Client: How does a helical binder grip a site that mixes greasy side chains with hydroxyls and charges, spread over helices and a sheet? The target is bacterial ribosome-binding factor A.

Its sequence: MSIKHERLEGTILKEVSEILSTVIKNPKYGFVTVTDVQVTRDISFANIYVSFLNTKDVKSQDRLEELKRVKGVVRGELAKRLKIRKVPELIFKIDDSIDKGNRIEEILEDLKKTKE

The starting minibinder: QEEEEEEEKLIKKFERKFNAQFFNLEEFYKYKKKDRKEGNEEKRKKYEELEDIVNKGRSMREEIEKNGYTIEKLIEPHRMFEKEIEKFFQ

Structure prediction before any mutation:
């Protein structure tokens, strides 16, 4: 069965999100949000972009390492759910694009000006 | 104009972020449902705290479905939603 590339990325995003939230008991990575999935053209790799909630002394790299430790379990579950011949290797990456650079603060300041 | 298109792109990013956060929170909530019935008192109390956060997320989703994600109405509730999740999972 042929799956369009965008559909595969969307399906992986949904399934990995569910796996990370439910299958891993007492996850040391805490609350994680899958924000984007980018699969290579030959379906060899899937870049799984994740966001951890912001804290002042964020140990996002430590939480990312905990995700990497469960990569095999996550991929195994994904393979069962996708039922495709080639299941990509998973590469977890941190996505901090919106939270970085105080973008939210700029928007709030702009809103104050407009409201005046 | 260009500013309106950039604002629309930013709104879609915030809405996408909220949807992903709420989806993951709801999946965790469903997973913890047995703590409501089979857990001890401490687990039931934690489940009720989680349920309150989920209900706030549902209210935000309903607002988005009715009126769309607007920064003026939703950015502060969204930030508070994130803080509550963070506190719960600390």
């Amino acid at each position: 069965m042929s799956i369009k590339h965008e559909r595969l990325e969307g399906t992986i995003l949904k399934e990995v999100s569910e796996i990370l939230s439910t299958v891993i008991k007492n996850p040391k990575y805490g609350f994680v949000t899958v924000t984007d999935v980018q699969v290579t053209r030959d379906i060899s790799f899937a870049n799984i972009y994740v966001s951890f909630l912001n804290t002042k002394d964020v140990k996002s790299q430590d939480r990312l390492e905990e995700l990497k430790r469960v990569k095999g379990v996550v991929r195994g579950e994904l393979a069962k759910r996708l039922k495709i011949r080639k299941v990509p290797e998973l590469i977890f990456k941190i996505d901090d694009s919106i939270d970085k650079g105080n973008r939210i603060e700029e928007i709030l300041e702009d809103l104050k000006k407009t409201k005046e | 104009q260009e500013e309106e298109e950039e604002e629309e792109k930013l709104i879609k990013k915030f809405e996408r972020k909220f949807n992903a956060q709420f989806f993951n929170l709801e999946e965790f909530y469903k997973y913890k449902k047995k703590d409501r019935k089979e857990g001890n008192e401490e687990k039931r109390k934690k489940y009720e705290e989680l349920e309150d956060i989920v209900n706030k997320g549902r209210s935000m989703r309903e607002e988005i479905e009715k009126n769309g994600y607007t920064i003026e109405k939703l950015i502060e509730p969204h930030r508070m939603f994130e803080k509550e999740i963070e506190k719960f999972f600390q």

Consultant: It must cover the nonpolar patches without stranding polar groups. All structures and binding effects here are computed predictions, not laboratory measurements.

Client: Take glycine in place of the binder's Gln21, threonine in place of Ile85 and leucine in place of Phe89.

Consultant: In the first helix, Gln21 rests on the target's Thr33; in the third, Ile85 and Phe89 cover its Phe31, with Ile85 also reaching Leu53. The mutant ranks far worse, with no reliable pose. Every swap trims a side chain facing the sheet, so blame cannot be divided.

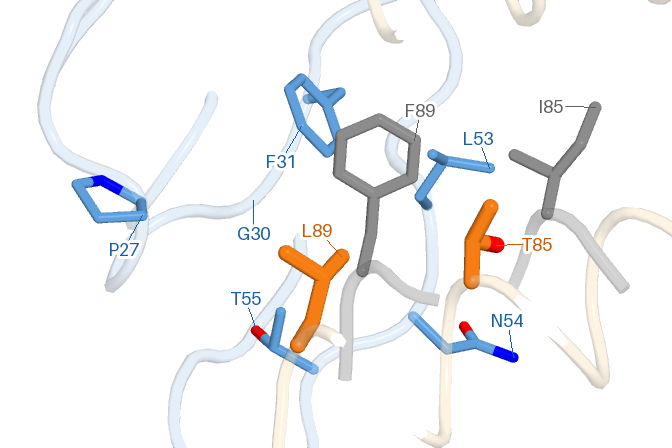
Leucine at 89 and threonine at 85 near target Phe31 and Leu53, with old side chains gray, new ones orange and target residues blue. Only one of the repeated predictions is pictured each time, with dashes for its possible hydrogen bonds; the discussion ignores those that don't recur across predictions.

Client: What about phenylalanine in place of Leu25 and leucine in place of Phe28?

Consultant: Leu25 lies against the target's Phe31, and Phe28 grazes its Ser21. The pair is predicted to impair binding, and placement becomes uncertain. Shape may matter here as well as greasiness.

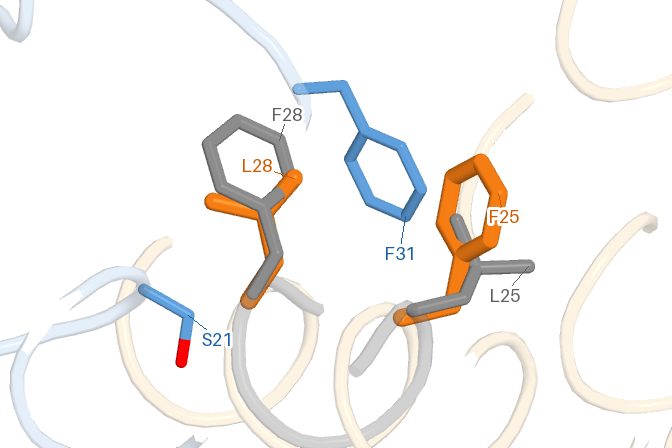
Phenylalanine at 25 and leucine at 28 beside target Ser21 and Phe31.

Client: And just alanine in place of Gln21, over the target's Thr33?

Consultant: That is predicted to bind far worse, without a dependable pose. A methyl group probably cannot replace glutamine's reach or its amide.

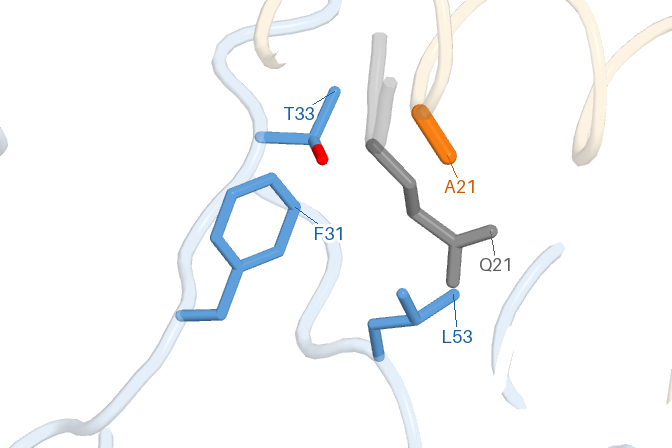
Alanine at 21 with target Phe31, Thr33 and Leu53.

Client: Threonine in place of Glu27, which sits near the target's Glu18?

Consultant: It ranks better and becomes the parent sequence. Thr27 nestles against Glu18, and the binder's Gln21 now also meets target Phe31. Removing repulsion between like charges is the likely benefit.

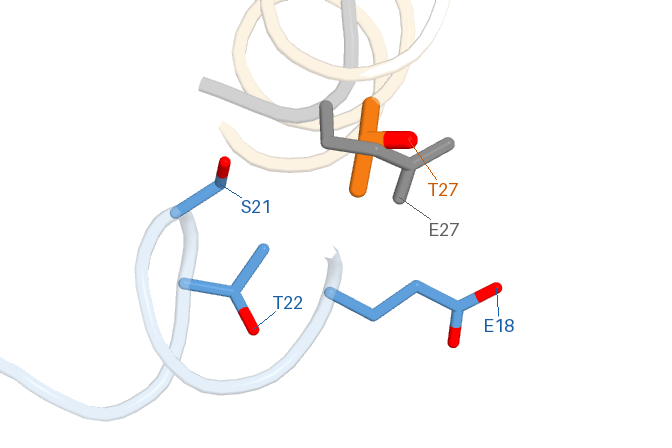
Threonine at 27 near target Glu18, Ser21 and Thr22.

Client: Phenylalanine in place of Glu82, which leans on the target's Leu53?

Consultant: Predicted binding is much worse, and no convincing complex forms. Despite the nonpolar neighbor, the ring may be too bulky, or the charge may be useful.

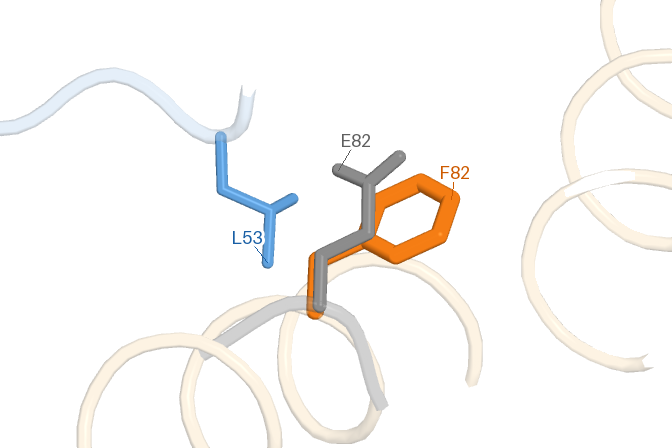
Phenylalanine at 82 beside target Leu53.

Client: How about asparagine in place of Arg16 and methionine in place of Lys17?

Consultant: Arg16 skims the target's Thr35 and Asp36, while Lys17 touches its Ile98. Together the swaps are predicted to improve binding, and both stay. Asn16 has no stable partner, but Met17 spans target Thr35, Ser51 and Ile98, and the binder's Asn24 gains a hydrogen bond to target Ser17. An uncharged, flexible chain plausibly suits that surface, though neither swap is isolated.

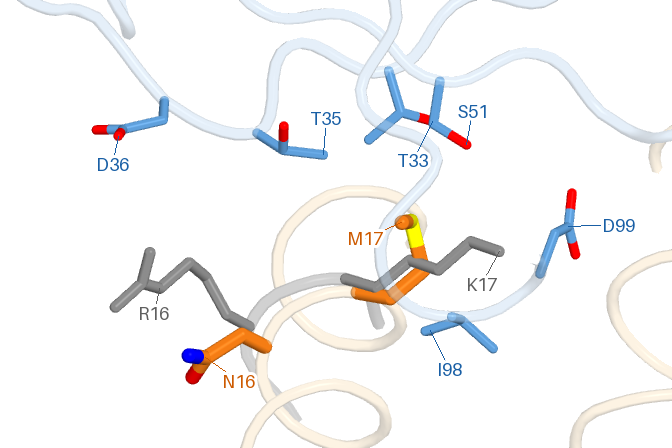
Methionine at 17 and asparagine at 16 near target Thr35, Asp36, Ser51 and Ile98.

Client: Arginine in place of Lys13, against the target's Ser97 and Ile98?

Consultant: It ranks about the same, so lysine stays. Arginine hydrogen-bonds to the Ser97 backbone but leaves Ile98, perhaps an even trade.

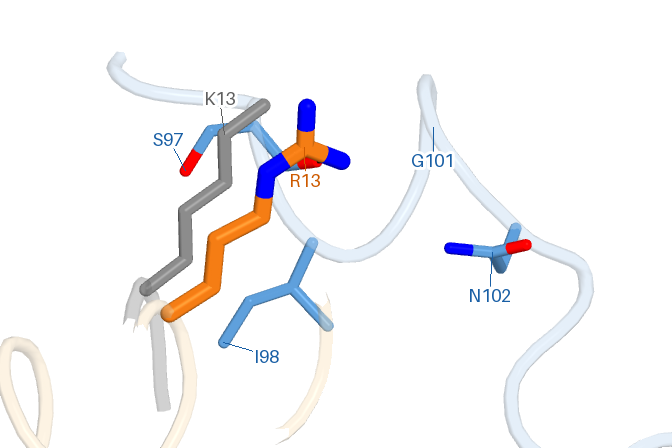
Arginine at 13 by target Ser97 and Ile98.

Client: Suppose that swap comes with alanine in place of Gln21 and tyrosine in place of Ile75.

Consultant: Lys13 and Gln21 sit as before, and Ile75 contacts the target's Leu108. This mutant ranks far worse and has no trustworthy pose. Alanine at 21 could account for that alone, so we learn little about tyrosine.

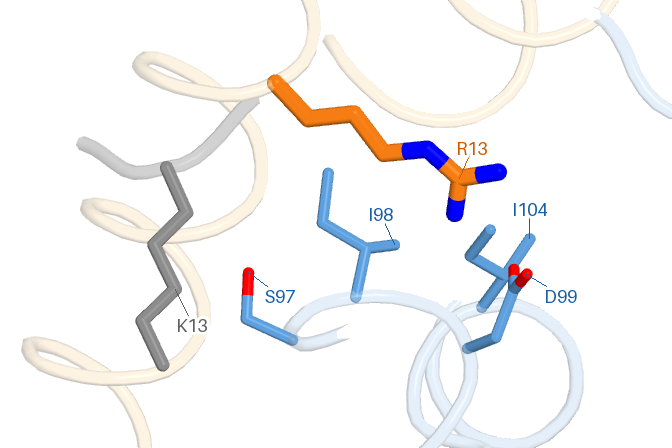
Arginine at 13, overlaid on the parent's pose, near target Ser97 and Ile98.

Client: Then arginine in place of Lys13, with asparagine in place of Arg79, which lies on the target's Ile104?

Consultant: That is predicted to bind worse. Asn79 finds no lasting contact, Arg13 only brushes target Ser97, and the bond from binder Asn24 to target Ser17 disappears. Shortening 79 may cost packing in this arrangement.

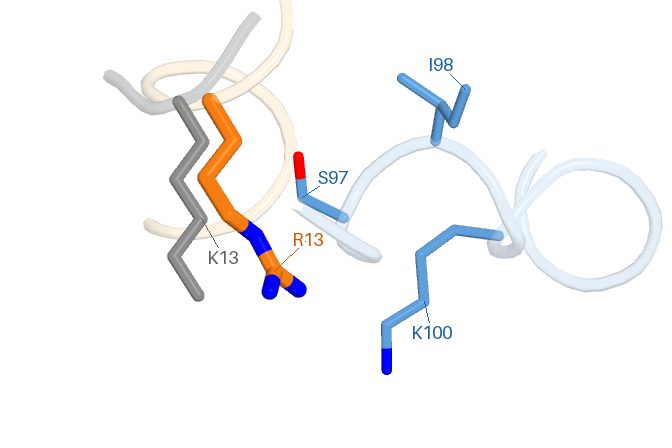
Arginine at 13 with target Ser97, Ile98 and Lys100.

Client: What of alanine in place of Phe14, serine in place of Ala20 and asparagine in place of Arg79?

Consultant: Phe14 covers the target's Ile98 and Ile104, Ala20 just reaches its Thr33 and Val34, and Arg79 meets Ile104. The mutant ranks better, and all three carry forward. The binder shifts: Ala14 hardly touches Ile104, Asn79 meets target Glu105, and Ser20 hydrogen-bonds to target Ser17 and the Val34 backbone. Binder Lys13 gains a salt bridge to target Asp95. Losing bulk may let these polar groups pair, but the credit is shared.

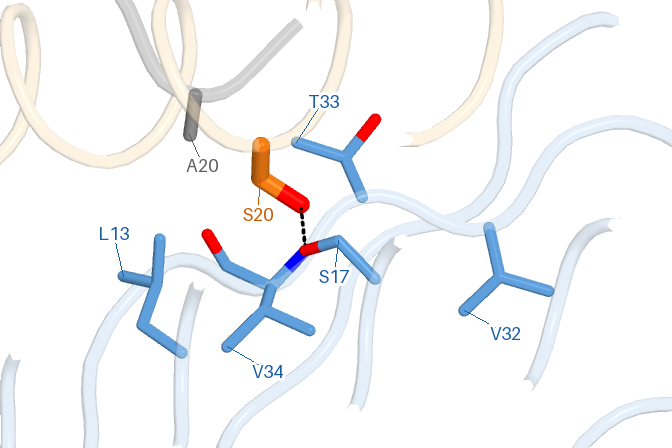
Serine at 20 among target Ser17, Thr33 and Val34.

Client: Serine in place of Asn16?

Consultant: Asn16 now touches the target's Leu13 and Thr35, hydrogen-bonding to the latter's backbone. The swap is predicted to impair binding severely, leaving the pose unresolved. Serine is probably too short for that bond.

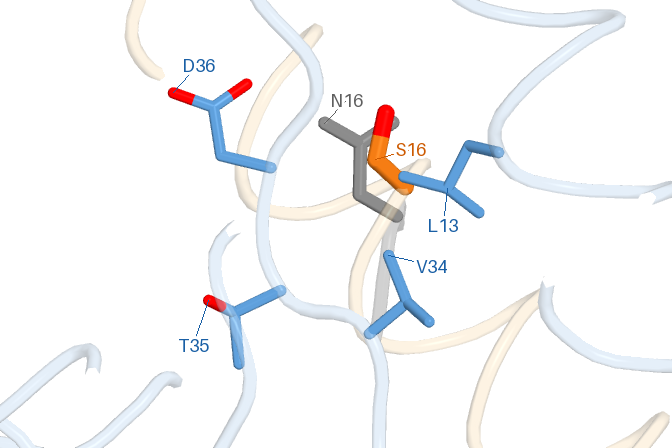
Serine at 16 near target Leu13 and Thr35.

Client: And alanine in place of that same Asn16, arginine in place of Ile85 and methionine in place of Phe89?

Consultant: The latter two positions still cover the target's Phe31. This ranks far worse, with no credible docking. Losing the amide may suffice, and a charge on that nonpolar patch could add to the cost.

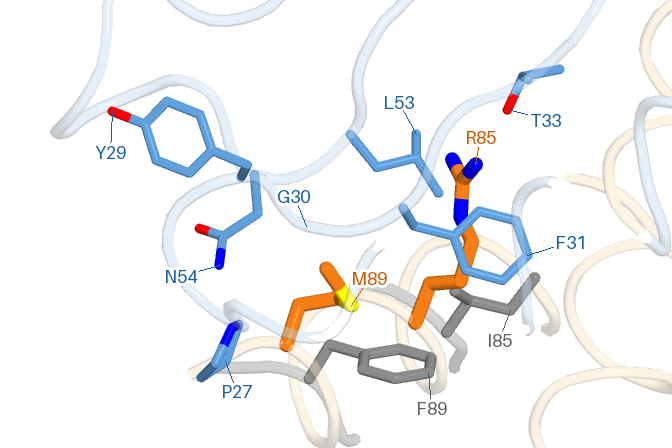
Methionine at 89 and arginine at 85, overlaid on the parent's pose, by target Phe31 and Leu53.

Client: Leucine in place of both Gln21 and Ile71?

Consultant: Gln21 lies across the target's Phe31 and Thr33, and Ile71 on its Leu108. The mutant is predicted to bind much worse and lacks a settled pose. Position 21 may need more than nonpolar bulk, though the other swap clouds this.

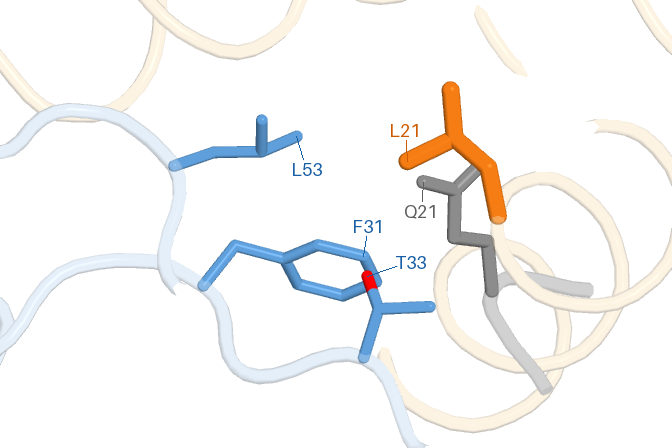
Leucine at 21 facing target Phe31, Thr33 and Leu53.

Client: Threonine in place of Glu4, leucine in place of Phe28 and aspartate in place of Tyr31?

Consultant: Glu4 has no regular partner, Phe28 shares a backbone hydrogen bond with the target's Ser21, and Tyr31 covers its Thr22. The result ranks worse. Thr4 stays free, Leu28 meets target Phe31, Asp31 nearly loses Thr22, and binder Asn24 stops bonding to Ser21. The rings may help seat this stretch.

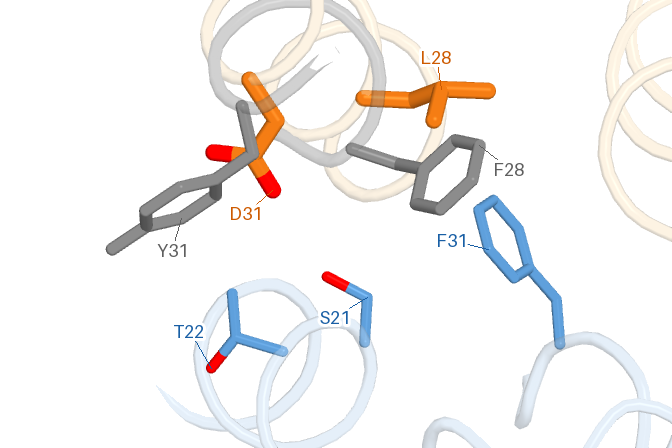
Leucine at 28 and aspartate at 31 near target Ser21, Thr22 and Phe31.

Client: Phenylalanine in place of Leu10 and aspartate in place of Glu82?

Consultant: Leu10 touches the target's Ile107; Glu82 touches its Leu53 and pairs with Arg103. These swaps are predicted to impair binding. Phe10 spreads onto target Ile98, Leu108 and Leu111, but Asp82 loses the salt bridge, and backbone bonds to target Ser21 vanish. The extra packing apparently cannot repay those losses.

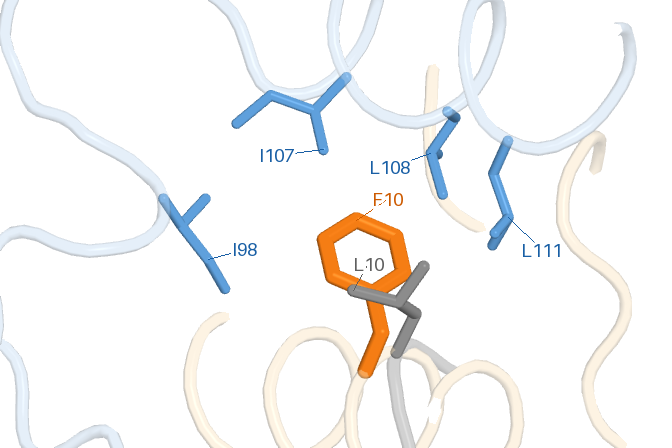
Phenylalanine at 10 amid target Ile98, Ile107, Leu108 and Leu111.

Client: Valine in place of Ser20, arginine in place of Gln21 and glutamine in place of Glu72?

Consultant: Ser20 bonds to the target's Ser17 and Val34, Gln21 covers its Phe31 and Thr33, and Glu72 grazes its Lys112. The mutant ranks far worse, its position undefined. Valine lacks the hydroxyl and arginine may crowd the sheet; either could be responsible.

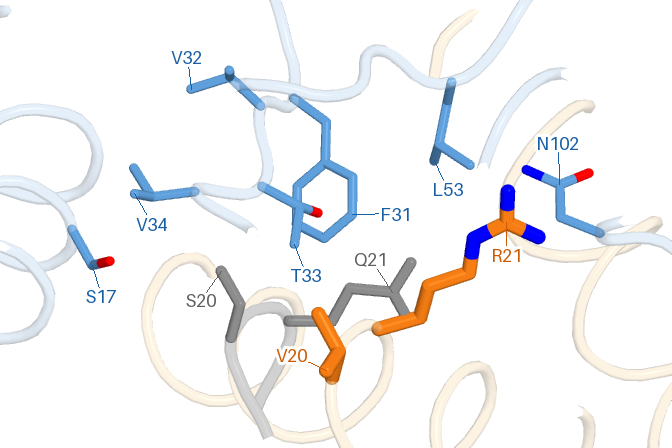
Valine at 20 and arginine at 21 near target Ser17, Phe31, Thr33 and Val34.

Client: Arginine in place of Ser20, phenylalanine in place of Ile71 and glutamine in place of Glu82?

Consultant: Besides Ser20's bonds, that involves Ile71's contact with target Leu108 and Glu82's with Leu53 and Arg103. It is predicted to bind far worse, again with no firm pose. Arginine probably overfills serine's niche, though any of the swaps could contribute.

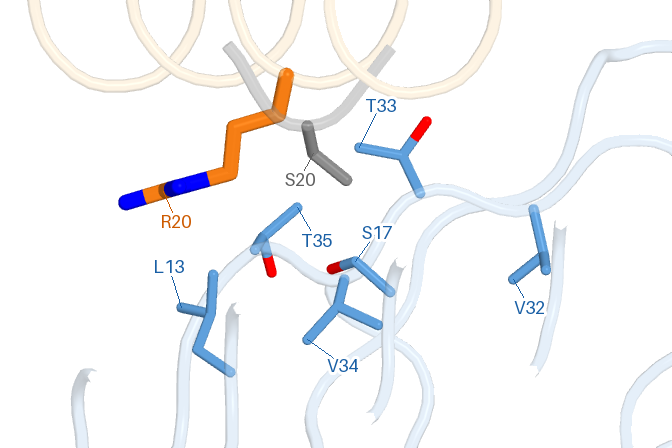
Arginine at 20 by target Ser17, Thr33 and Val34.

Client: Tyrosine in place of Ile75 by itself, against the target's Leu108?

Consultant: That is predicted to improve binding and joins the parent sequence. Tyr75 lies across target Ile104, Glu105 and Leu108 and hydrogen-bonds to the Gly101 backbone. A broad ring with a polar tip seems to suit this helix. The earlier tyrosine mutant probably suffered from losing Gln21.

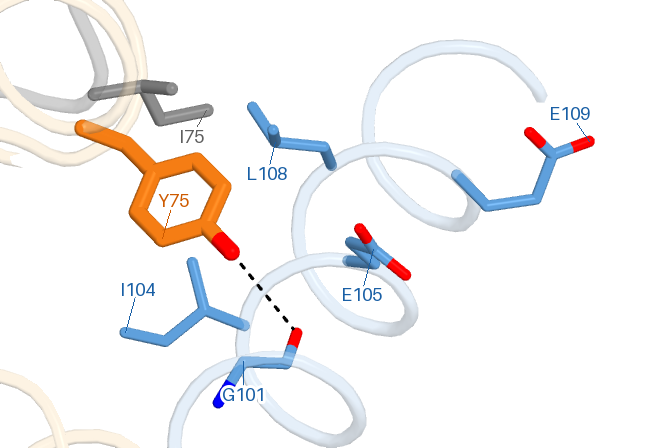
Tyrosine at 75 along target Gly101, Ile104, Glu105 and Leu108.

Client: Arginine in place of Lys13, with glutamate in place of Asn19?

Consultant: Lys13 pairs with the target's Asp95 and touches its Ile98; Asn19 skims its Leu13. This ranks far worse, with no assured pose. Arginine may fit the shifted arrangement poorly, or the new acid may be unwelcome; the contacts do not settle it.

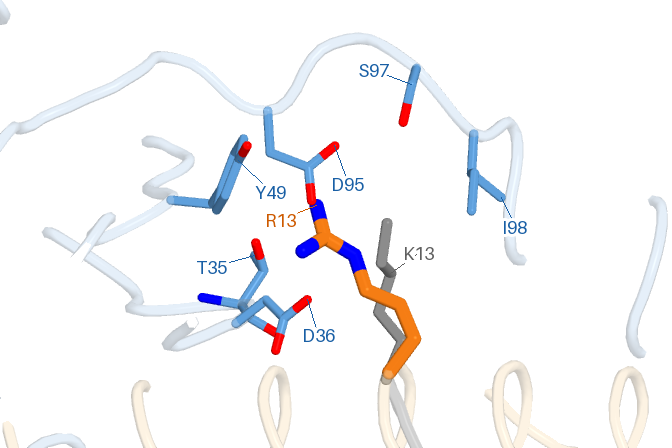
Arginine at 13, overlaid on the parent's pose, near target Asp95, Ser97 and Ile98.

Client: Which design leads overall?

Consultant: The parent sequence carrying Tyr75, which ranks far better than the start and has a confidently predicted interface.

Its sequence: QEEEEEEEKLIKKAENMFNSQFFNLETFYKYKKKDRKEGNEEKRKKYEELEDIVNKGRSMREEIEKNGYTIEKLYEPHNMFEKEIEKFFQ

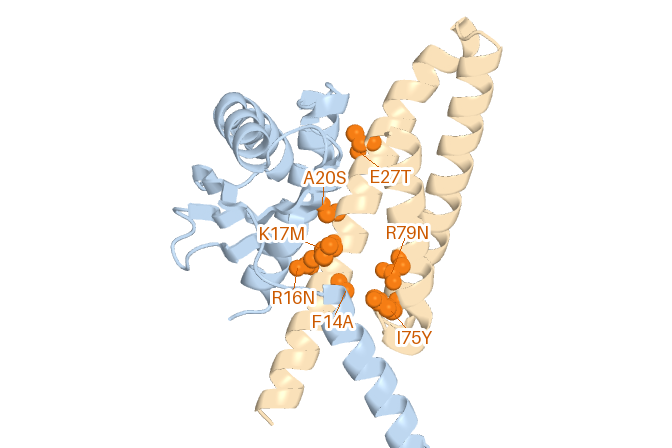
The final complex, target pale blue and binder pale orange, with side chains changed from the start as orange spheres.

Client: So what does this target want?

Consultant: The predictions favor precisely sized polar side chains on the binder's first helix: Asn16 and Ser20 bonding to the target's strand backbone, Asn24 to its Ser21, and Gln21 over its Phe31 and Thr33. Nearby, they favor flexible Met17, neutral Thr27 facing target Glu18, and Lys13 facing target Asp95.

Nonpolar binder residues Leu25, Ile85 and Phe89 cover target Phe31, while Leu10, Ile71 and Tyr75 meet the target's C-terminal helix. Binder Glu82 supplies a salt bridge, now to target Lys100. The predictions argue against shortening 16 or 21, an acid at 27 or a ring at 82. Less certainly, they discourage bulk at 20 and removing the rings at 28 and 31.